# Shaping a nanobody against an aldo/keto reductase

Our target was an aldo/keto reductase from Actinomycetes.

Target sequence: MSIEPPAGTITIAGKTVSRLGFGTMRLTGPGTWGHPEDFTTAVCVLRQAVNAYGITHIDTADAYGPHTAEALIRHALYPYPDDVLVATKVGMIRPAPHVWAPHGHPGYLRACVEASLRRLGRERLDLCYLHRIDPKVPIEDQLGTLQALKSEGKIGHIGLSKVTSEDIRLAGKYIAVAAVQNVLNVRDNFDPALELCRDLG

Starting nanobody, numbered sequentially along its chain: EVQLVESGGGLVQPGGSLTLSCAASGFTFSSYSMAWYRQAPGKKRELVAGIFDDGITFYMDSVKGRFTISRDNAKNSVYLQMNSLRAEDTAVYYCAARDLRDRYYLDYWGQGTLVTVSS

Folding the sequences together gives this model.
């Protein structure tokens, strides 16, 4: 049975997916830490999003939990329907509940991608975001690492999270940016990065 | 017909150890993700640990470091090694299986085995 997604479709990372995605940050414990209190319900919600509501864009990160959101997604959806895009993120460490820090060292980013492949049960991450640009590491080293992983077949497409229009243009000098994710809500209707992404297509 | 039969439950003292077994039949065991759940009196059934078809495991925080899930595909069996048992581990333990080829992600359940941790 084919279910029409609520807001139509869009192409991301070479896949036609639902325009509305499902973010998994809330499928963790307090402080975005550990497993959700009711794991069975979290699994059911995720499966319903896919099977009942036609959501084919699932967004996660290795920092959610940390790692527990990726494990929950694998438990709920593996071996993933062909039409479902699972996007994850790397480059953010979690020293404690509620604490987030960028970490863009090339060796770390590589290790994170390889670990996410194992946790998700994938040989390639269709879409992998740099979660935050680490200001302490040259941007070309961070992006170059992701590009090398893409060239190795471990990443299909590279995205950027929480970036400015200037960041996107600069990143474009080093890699093909397939997607951008920024916080957008009704109070923050302006997002220059969103307008740039529409122009770039 | 999918069947899951748990065994190995019993009475054990706090700090003790126990190994639960789940024998599976009626399906291609290596194609299934396996898990242990538990249900204490008056509580909801909760996940304890899981193991995917490729052997990757995950654990709920309450048992991490104390419990180990494993599988033996040749014997169509999944195990839960429980160490450093506590009174709050008292529950009926259930083996669960999910057919990774089933798009609807239906779970199959065993009948359960009682574990009582009491001094």
């Amino acid at each position: 049975m084919s279910i029409e997604p609520p807001a139509g479709t869009i192409t991301i990372a070479g896949k036609t997916v639902s325009r509305l995605g499902f973010g998994t940050m809330r499928l963790t414990g307090p402080g975005t830490w550990g497993h959700p209190e009711d794991f069975t319900t979290a699994v059911c919600v995720l499966r319903q999003a896919v099977n009942a509501y036609g959501i084919t864009h699932i967004d996660t990160a290795d920092a959610y939990g940390p790692h527990t959101a990726e494990a929950l997604i694998r438990h709920a959806l593996y071996p993933y329907p062909d039409d479902v895009l699972v996007a994850t993120k790397v480059g953010m460490i979690r020293p404690a509940p509620h604490v987030w820090a960028p970490h863009g060292h090339p060796g770390y980013l590589r290790a994170c991608v390889e670990a996410s492949l194992r946790r998700l049960g994938r040989e390639r991450l269709d879409l992998c975001y740099l979660h935050r640009i680490d200001p302490k590491v040259p941007i070309e080293d961070q992006l170059g690492t992701l590009q090398a992983l893409k060239s190795e077949g471990k990443i299909g497409h590279i995205g950027l999270s929480k970036v400015t229009s200037e960041d996107i243009r600069l990143a474009g000098k080093y890699i093909a940016v397939a997607a951008v994710q920024n916080v957008l809500n009704v109070r923050d209707n302006f997002d220059p990065a969103l307008e740039l992404c529409r122009d770039l297509g | 017909e999918v069947q899951l039969v748990e065994s190995g439950g019993g009475l054990v003292q706090p700090g003790g150890s126990l190994t639960l077994s789940c024998a599976a039949s009626g399906f291609t065991f290596s194609s299934y993700s396996m898990a242990w759940y538990r249900q204490a009196p008056g509580k909801k059934r909760e996940l304890v640990a899981g193991i995917f078809d490729d052997g990757i495991t995950f654990y709920m925080d309450s048992v991490k470091g104390r419990f180990t899930i494993s599988r033996d595909n040749a014997k169509n069996s999944v195990y839960l090694q429980m160490n450093s048992l506590r009174a709050e581990d008292t529950a009926v333990y259930y083996c669960a299986a999910r057919d990774l080829r089933d798009r609807y992600y239906l779970d199959y359940w065993g009948q359960g085995t009682l574990v009582t941790v009491s001094s």

Every structure and binding effect here was inferred by computation, and none was measured.

## The CDR3 loop

Let's begin in the nanobody's CDR3, where the first candidate combined R98D and D99S. It was expected to be a weaker binder than the start. The swaps reversed one charge and removed its neighbour's, but neither design could be placed reliably on the target, so we had no contacts to explain the drop.

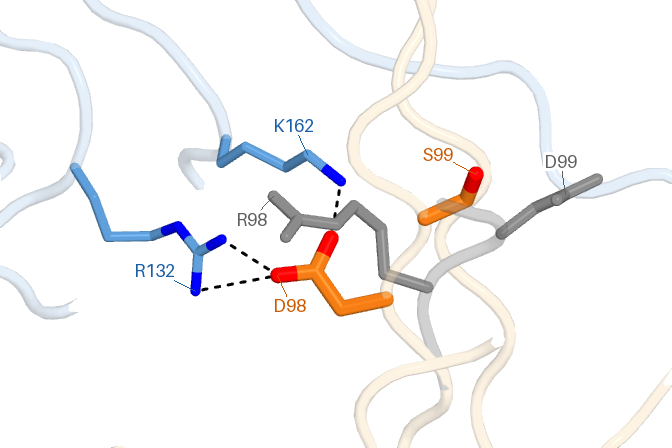
R98D and D99S with target Arg132 and Lys162, showing old side chains in gray, new ones in orange and target residues in blue. In every panel, a dashed line is a polar contact in that particular model; the text follows the consensus of the predictions, so the two can differ.

R98W, on its own, also gave a weaker predicted binder. A flexible, positive side chain became a bulky aromatic one, again without a trustworthy structure to interpret. The starting design remained the current lead.

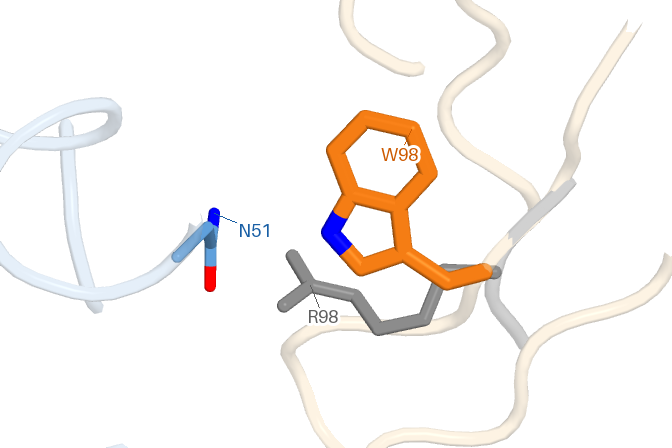
R98W with target Asn51.

Further along CDR3 came Y104E, and this candidate was expected to be a stronger binder. The nanobody now had a credible position on the target, yet its new Glu104 made no lasting contact there. So the contacts did not explain why an acid did better than an aromatic ring. Y104E was carried forward in the current lead.

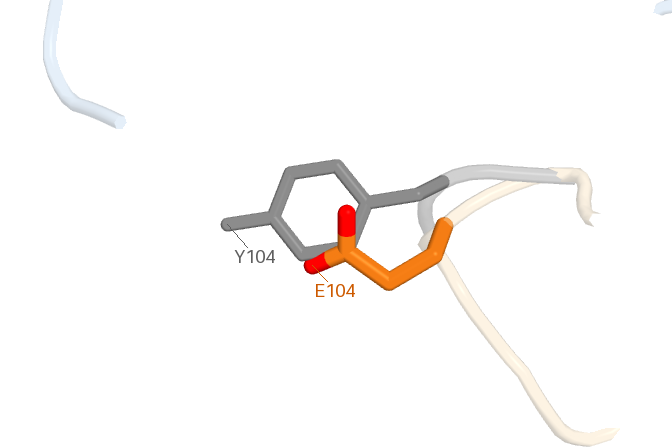
Y104E, with no target residue near enough to be drawn.

Pairing T28S in CDR1 with R98K produced what was expected to be a much weaker binder. In the current lead, Thr28 had no persistent partner, while Arg98 hydrogen-bonded to the backbone of target His75 and Tyr78, despite lying near the target's positive Arg47. After the swaps, the nanobody's placement became uncertain. Losing arginine was the likelier cause, although this pair could not establish that.

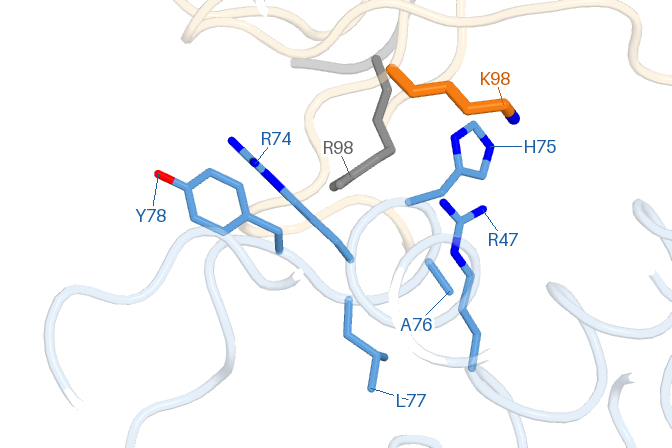
R98K with target Arg47, His75 and Tyr78.

## CDR2 and CDR3 around target His75

The next candidate joined F58T in CDR2 to R103H in CDR3, and it was predicted to bind far more weakly. The binder's Phe58 had rested against target Phe39, Ala71 and His75, all in helices, and its Arg103 against Pro81 in a target loop. Both replacements were shorter and may have left those surfaces uncovered. No dependable complex emerged.

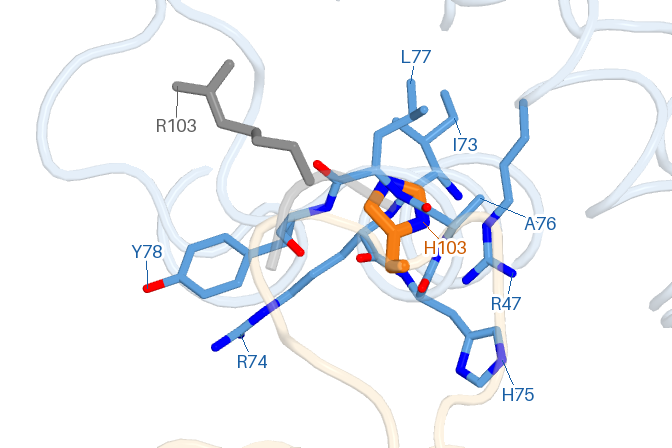
R103H with target Arg47 and the stretch from Ile73 to Tyr78.

What about F52W with F58Y, both in CDR2? The expectation was a much weaker binder. The nanobody's Phe52 had lain against target Arg74 and His75, next to the patch covered by its Phe58. Both positions stayed aromatic, yet the binding position was no longer well defined. Tryptophan's bulk or tyrosine's hydroxyl could have been responsible, and this candidate could not tell us which.

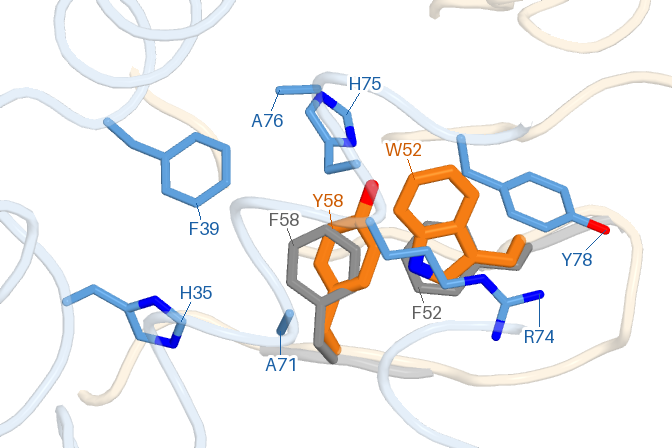
F52W and F58Y with target Phe39, Ala71, Arg74 and His75.

The single swap F52L was likewise expected to make a far weaker binder. Leucine kept the hydrophobic character but offered no flat face to target Arg74 and His75, and no convincing arrangement remained. Taken with the tryptophan candidate, this suggested a site suited to phenylalanine's particular size and shape.

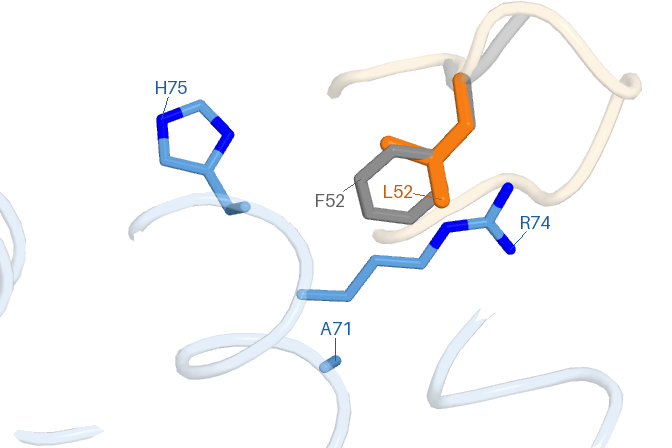
F52L with target Ala71, Arg74 and His75.

Then came D54P in CDR2 with Y105E in CDR3, giving a much weaker predicted binder. The nanobody's Asp54 had formed a salt bridge with target Arg74, and its Tyr105 had nestled against target Arg47, Asn51 and Leu77. Proline removed the charge and restricted the backbone, while glutamate removed the ring. Either could explain why the model no longer settled on a complex.

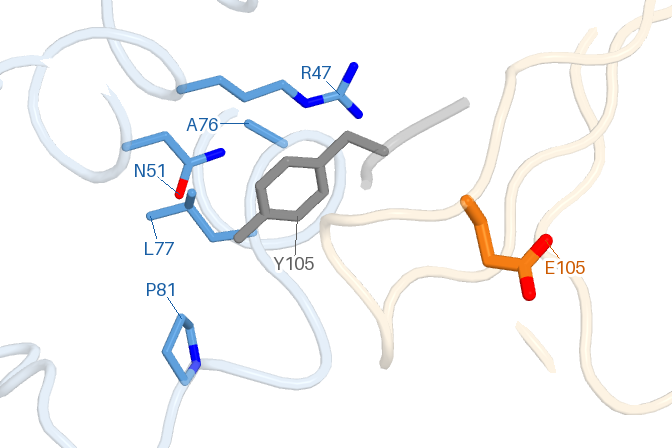
Y105E with target Arg47, Asn51 and Leu77.

Within CDR2, I56L with F58Y was expected to yield a stronger binder. The binder's Ile56 had only grazed target Arg74 and Arg118, whereas Leu56 packed against target Arg119. Its Tyr58 no longer touched target Phe39, but stayed against Ala71 and His75 and added a hydrogen bond to that histidine. Elsewhere, binder Asp61 gained a hydrogen bond to the backbone of target His35.

Leucine's different branching and tyrosine's hydroxyl may both have helped, and both swaps entered the current lead. Notice that tolerance of Tyr58 here made tryptophan the likelier problem in the earlier F52W candidate.

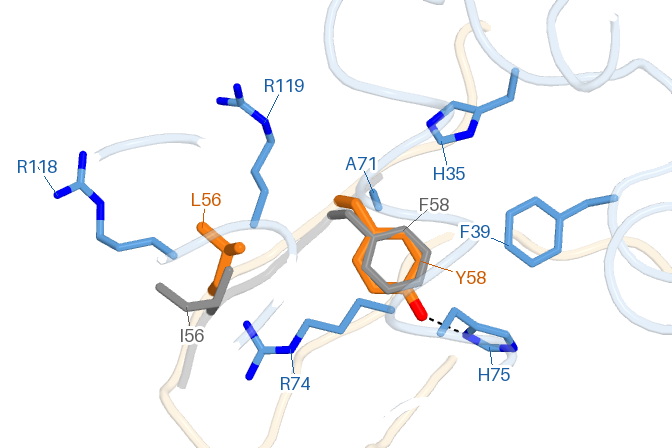
F58Y and I56L with target His35, Ala71, His75 and Arg119.

## Target Arg74 through Pro81

Back in CDR3, R103N with Y105S was predicted to be a far weaker binder. In the current lead, Arg103 hydrogen-bonded to the backbone of target Pro79 and Tyr80, and Tyr105 leaned on target Arg47 and Leu77. The small polar replacements probably lacked the reach and surface for those jobs, and the candidate could not be positioned with confidence.

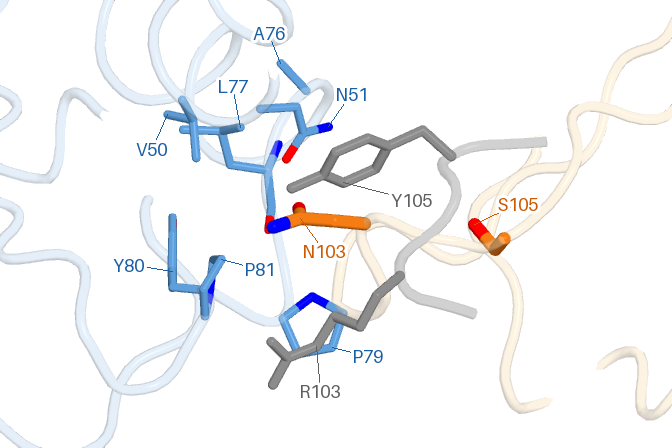
R103N and Y105S with target Leu77, Pro79 and Tyr80.

Now consider R98K alone. It was expected to be a much weaker binder, with no reliable placement. Lysine preserved the positive charge, so charge alone was evidently insufficient. Arginine's broad guanidinium group can donate hydrogen bonds in several directions, which plausibly let it span the backbone of target His75 and Tyr78 where lysine could not.

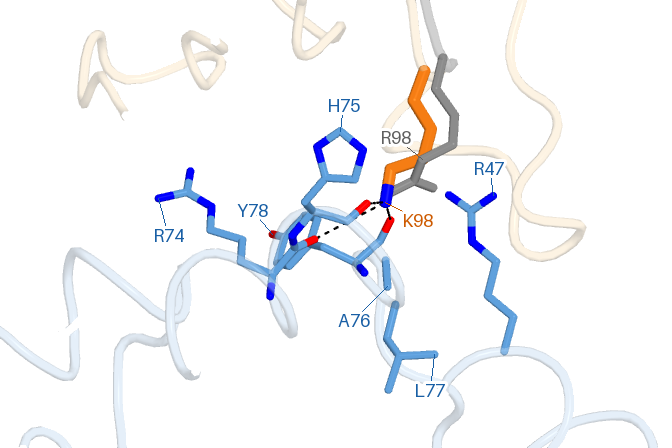
R98K with target Arg47 and the stretch from Arg74 to Tyr78.

For D54E with R98E, the prediction was again a far weaker binder. You might think an acid at binder position 98 would welcome the nearby target Arg47, but glutamate could not donate arginine's hydrogen bonds. Meanwhile, lengthening binder Asp54 may have disturbed its salt bridge with target Arg74. The complex was too uncertain to show any new charge pairing.

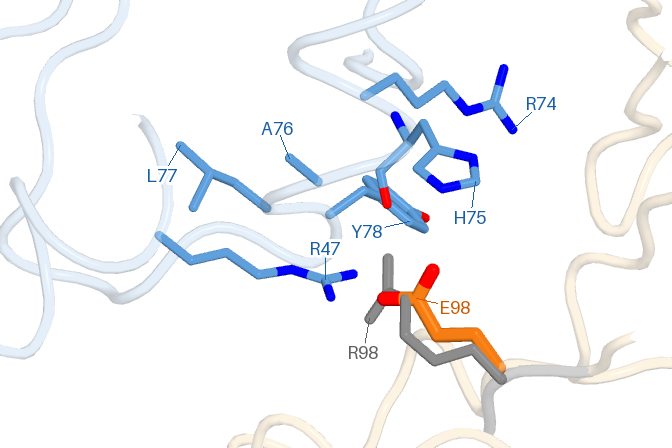
R98E with target Arg47, His75 and Tyr78.

Y58I and Y105N together were expected to give a much weaker binder. Isoleucine could not reproduce the hydrogen bond from binder Tyr58 to target His75, and asparagine offered less surface to target Arg47 and Leu77. With both rings gone at once, the loss of a defined complex could not be assigned to either.

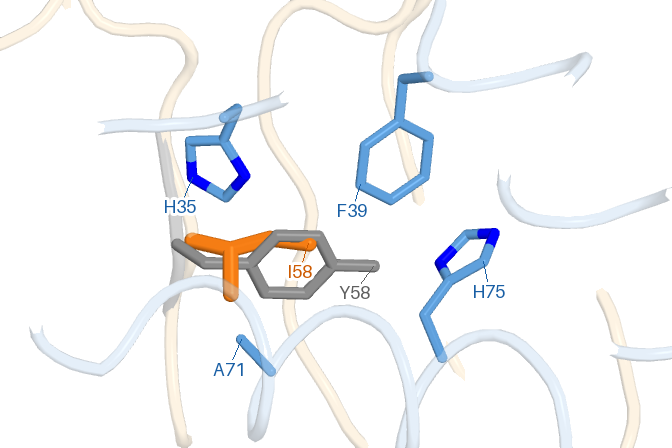
Y58I with target His35, Phe39, Ala71 and His75.

The candidate carrying R98I and R103W also came out as a far weaker predicted binder. Both of these binder arginines had hydrogen-bonded to the target's backbone. Hydrophobic side chains were presumably poor partners for those polar groups, and no credible alternative fit appeared.

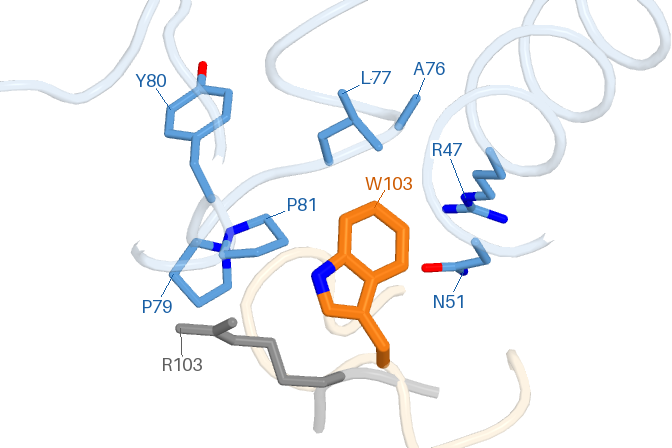
R103W with target Pro79, Tyr80 and Pro81.

With L56R and Y105T, a much weaker binder was expected, and its position was unresolved. The binder's Leu56 had touched target Arg119, so an arginine there may have met repulsion. Threonine also removed the ring that had covered target Arg47 and Leu77, which offered an equally plausible explanation.

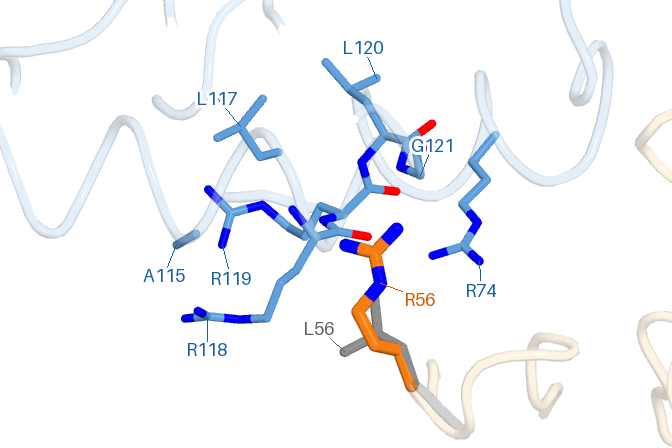
L56R with target Arg74, Arg118 and Arg119.

F52S with R98L was predicted to bind far more weakly than the current lead. Serine gave up the ring against target Arg74 and His75, and leucine gave up the hydrogen-bond donors facing the target backbone. The lack of a clear binding position agreed with the single swaps at both sites.

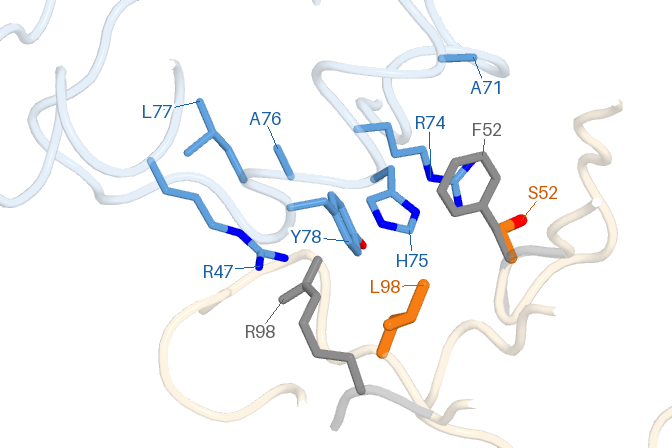
R98L and F52S with target Arg47, Arg74, His75 and Tyr78.

## CDR3 and the helix bearing target Arg47

The neighbouring CDR3 swaps D99S and L100F were expected to make a stronger binder. The binder's Asp99 had lacked a steady partner, while Ser99 hydrogen-bonded through its backbone to target Arg47. Its Leu100 had touched target Tyr78 and Pro79. Phe100 instead lay against target Arg47, Val50, Asn51, Leu77 and Pro81, with a backbone-to-backbone hydrogen bond to Tyr78. The broad ring plausibly filled the space between helix and loop more fully.

The whole nanobody shifted too. Its Tyr37, Phe52 and Arg98 gained packing against target Phe39, Ala71 and Val43, respectively. In exchange, its Tyr58 and Met60 stopped packing against target His75 and Phe39, and its Asp61 lost the bond to target His35. Neither swap could take sole credit, and both joined the current lead.

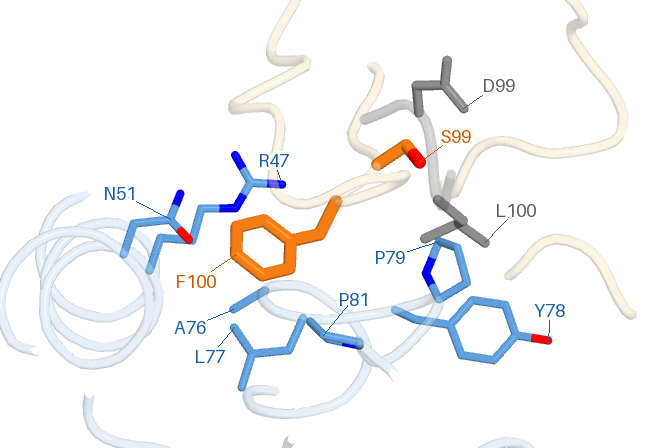
L100F and D99S with target Arg47, Asn51, Leu77, Tyr78 and Pro81.

In the same loop, R101V with Y105D was expected to be a much weaker binder. The nanobody's Arg101 had rested on target Pro79. Its Tyr105 had packed against target Arg47 and Asn51 while hydrogen-bonding to Gln48 and the Arg47 backbone. The shorter replacements probably could not maintain those contacts, and the predicted complex lost its definition. The current lead stood.

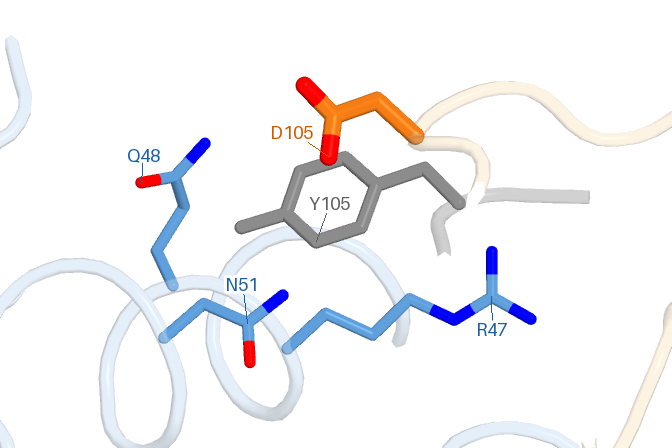
Y105D with target Arg47, Gln48 and Asn51.

## The interface as a whole

The best design overall carried I56L, F58Y, D99S, L100F and Y104E. It was expected to be a far stronger binder than the start, and its interface was modelled with confidence.

Final sequence: EVQLVESGGGLVQPGGSLTLSCAASGFTFSSYSMAWYRQAPGKKRELVAGIFDDGLTYYMDSVKGRFTISRDNAKNSVYLQMNSLRAEDTAVYYCAARSFRDREYLDYWGQGTLVTVSS

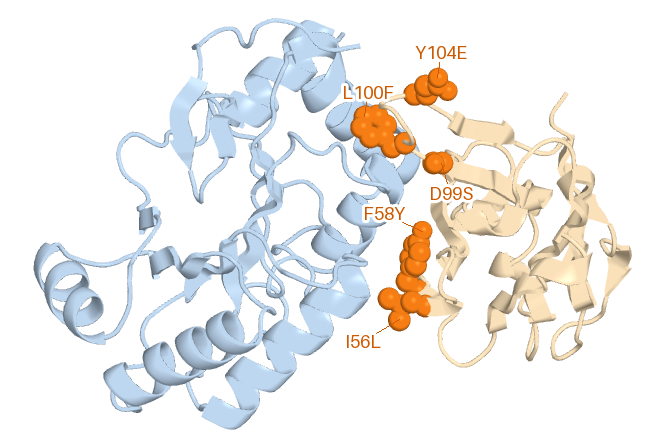
The whole final complex, with the target in pale blue, the binder in pale orange and side chains that differ from the start as orange spheres.

So what did this target want? In CDR2, the predictions favored phenylalanine at 52 against target Ala71, Arg74 and His75, with binder Asp53 and Asp54 forming salt bridges to that arginine. They also favored the combination of leucine at 56, against target Arg118 and Arg119, and tyrosine at 58, which in this design touched target Phe39 and hydrogen-bonded to His75. The framework took part as well, with its Tyr37 and Leu47 against target Phe39 and its Lys44 paired with target Asp38.

In CDR3, they favored arginine at 98 for hydrogen bonding to target His75, serine at 99 alongside phenylalanine at 100, and tyrosine at 105, with both rings against the target's Arg47 helix. Binder Arg103 and Asp107 supplied salt bridges to target Asp83 and Arg47, respectively. Glutamate was preferred to tyrosine at binder position 104, for reasons the contacts did not reveal.

The clearest things to avoid were replacements of binder Phe52 or Arg98, where even conservative single swaps sharply weakened predicted binding. Removing the ring at 58 or 105, or replacing the binder's Asp54 or Arg103, was also disfavored, though only ever in paired swaps. Overall, the predictions favored well-fitted aromatic rings against the target's helices, acids facing its Arg74 and Arg47, and arginines able to reach its exposed polar groups.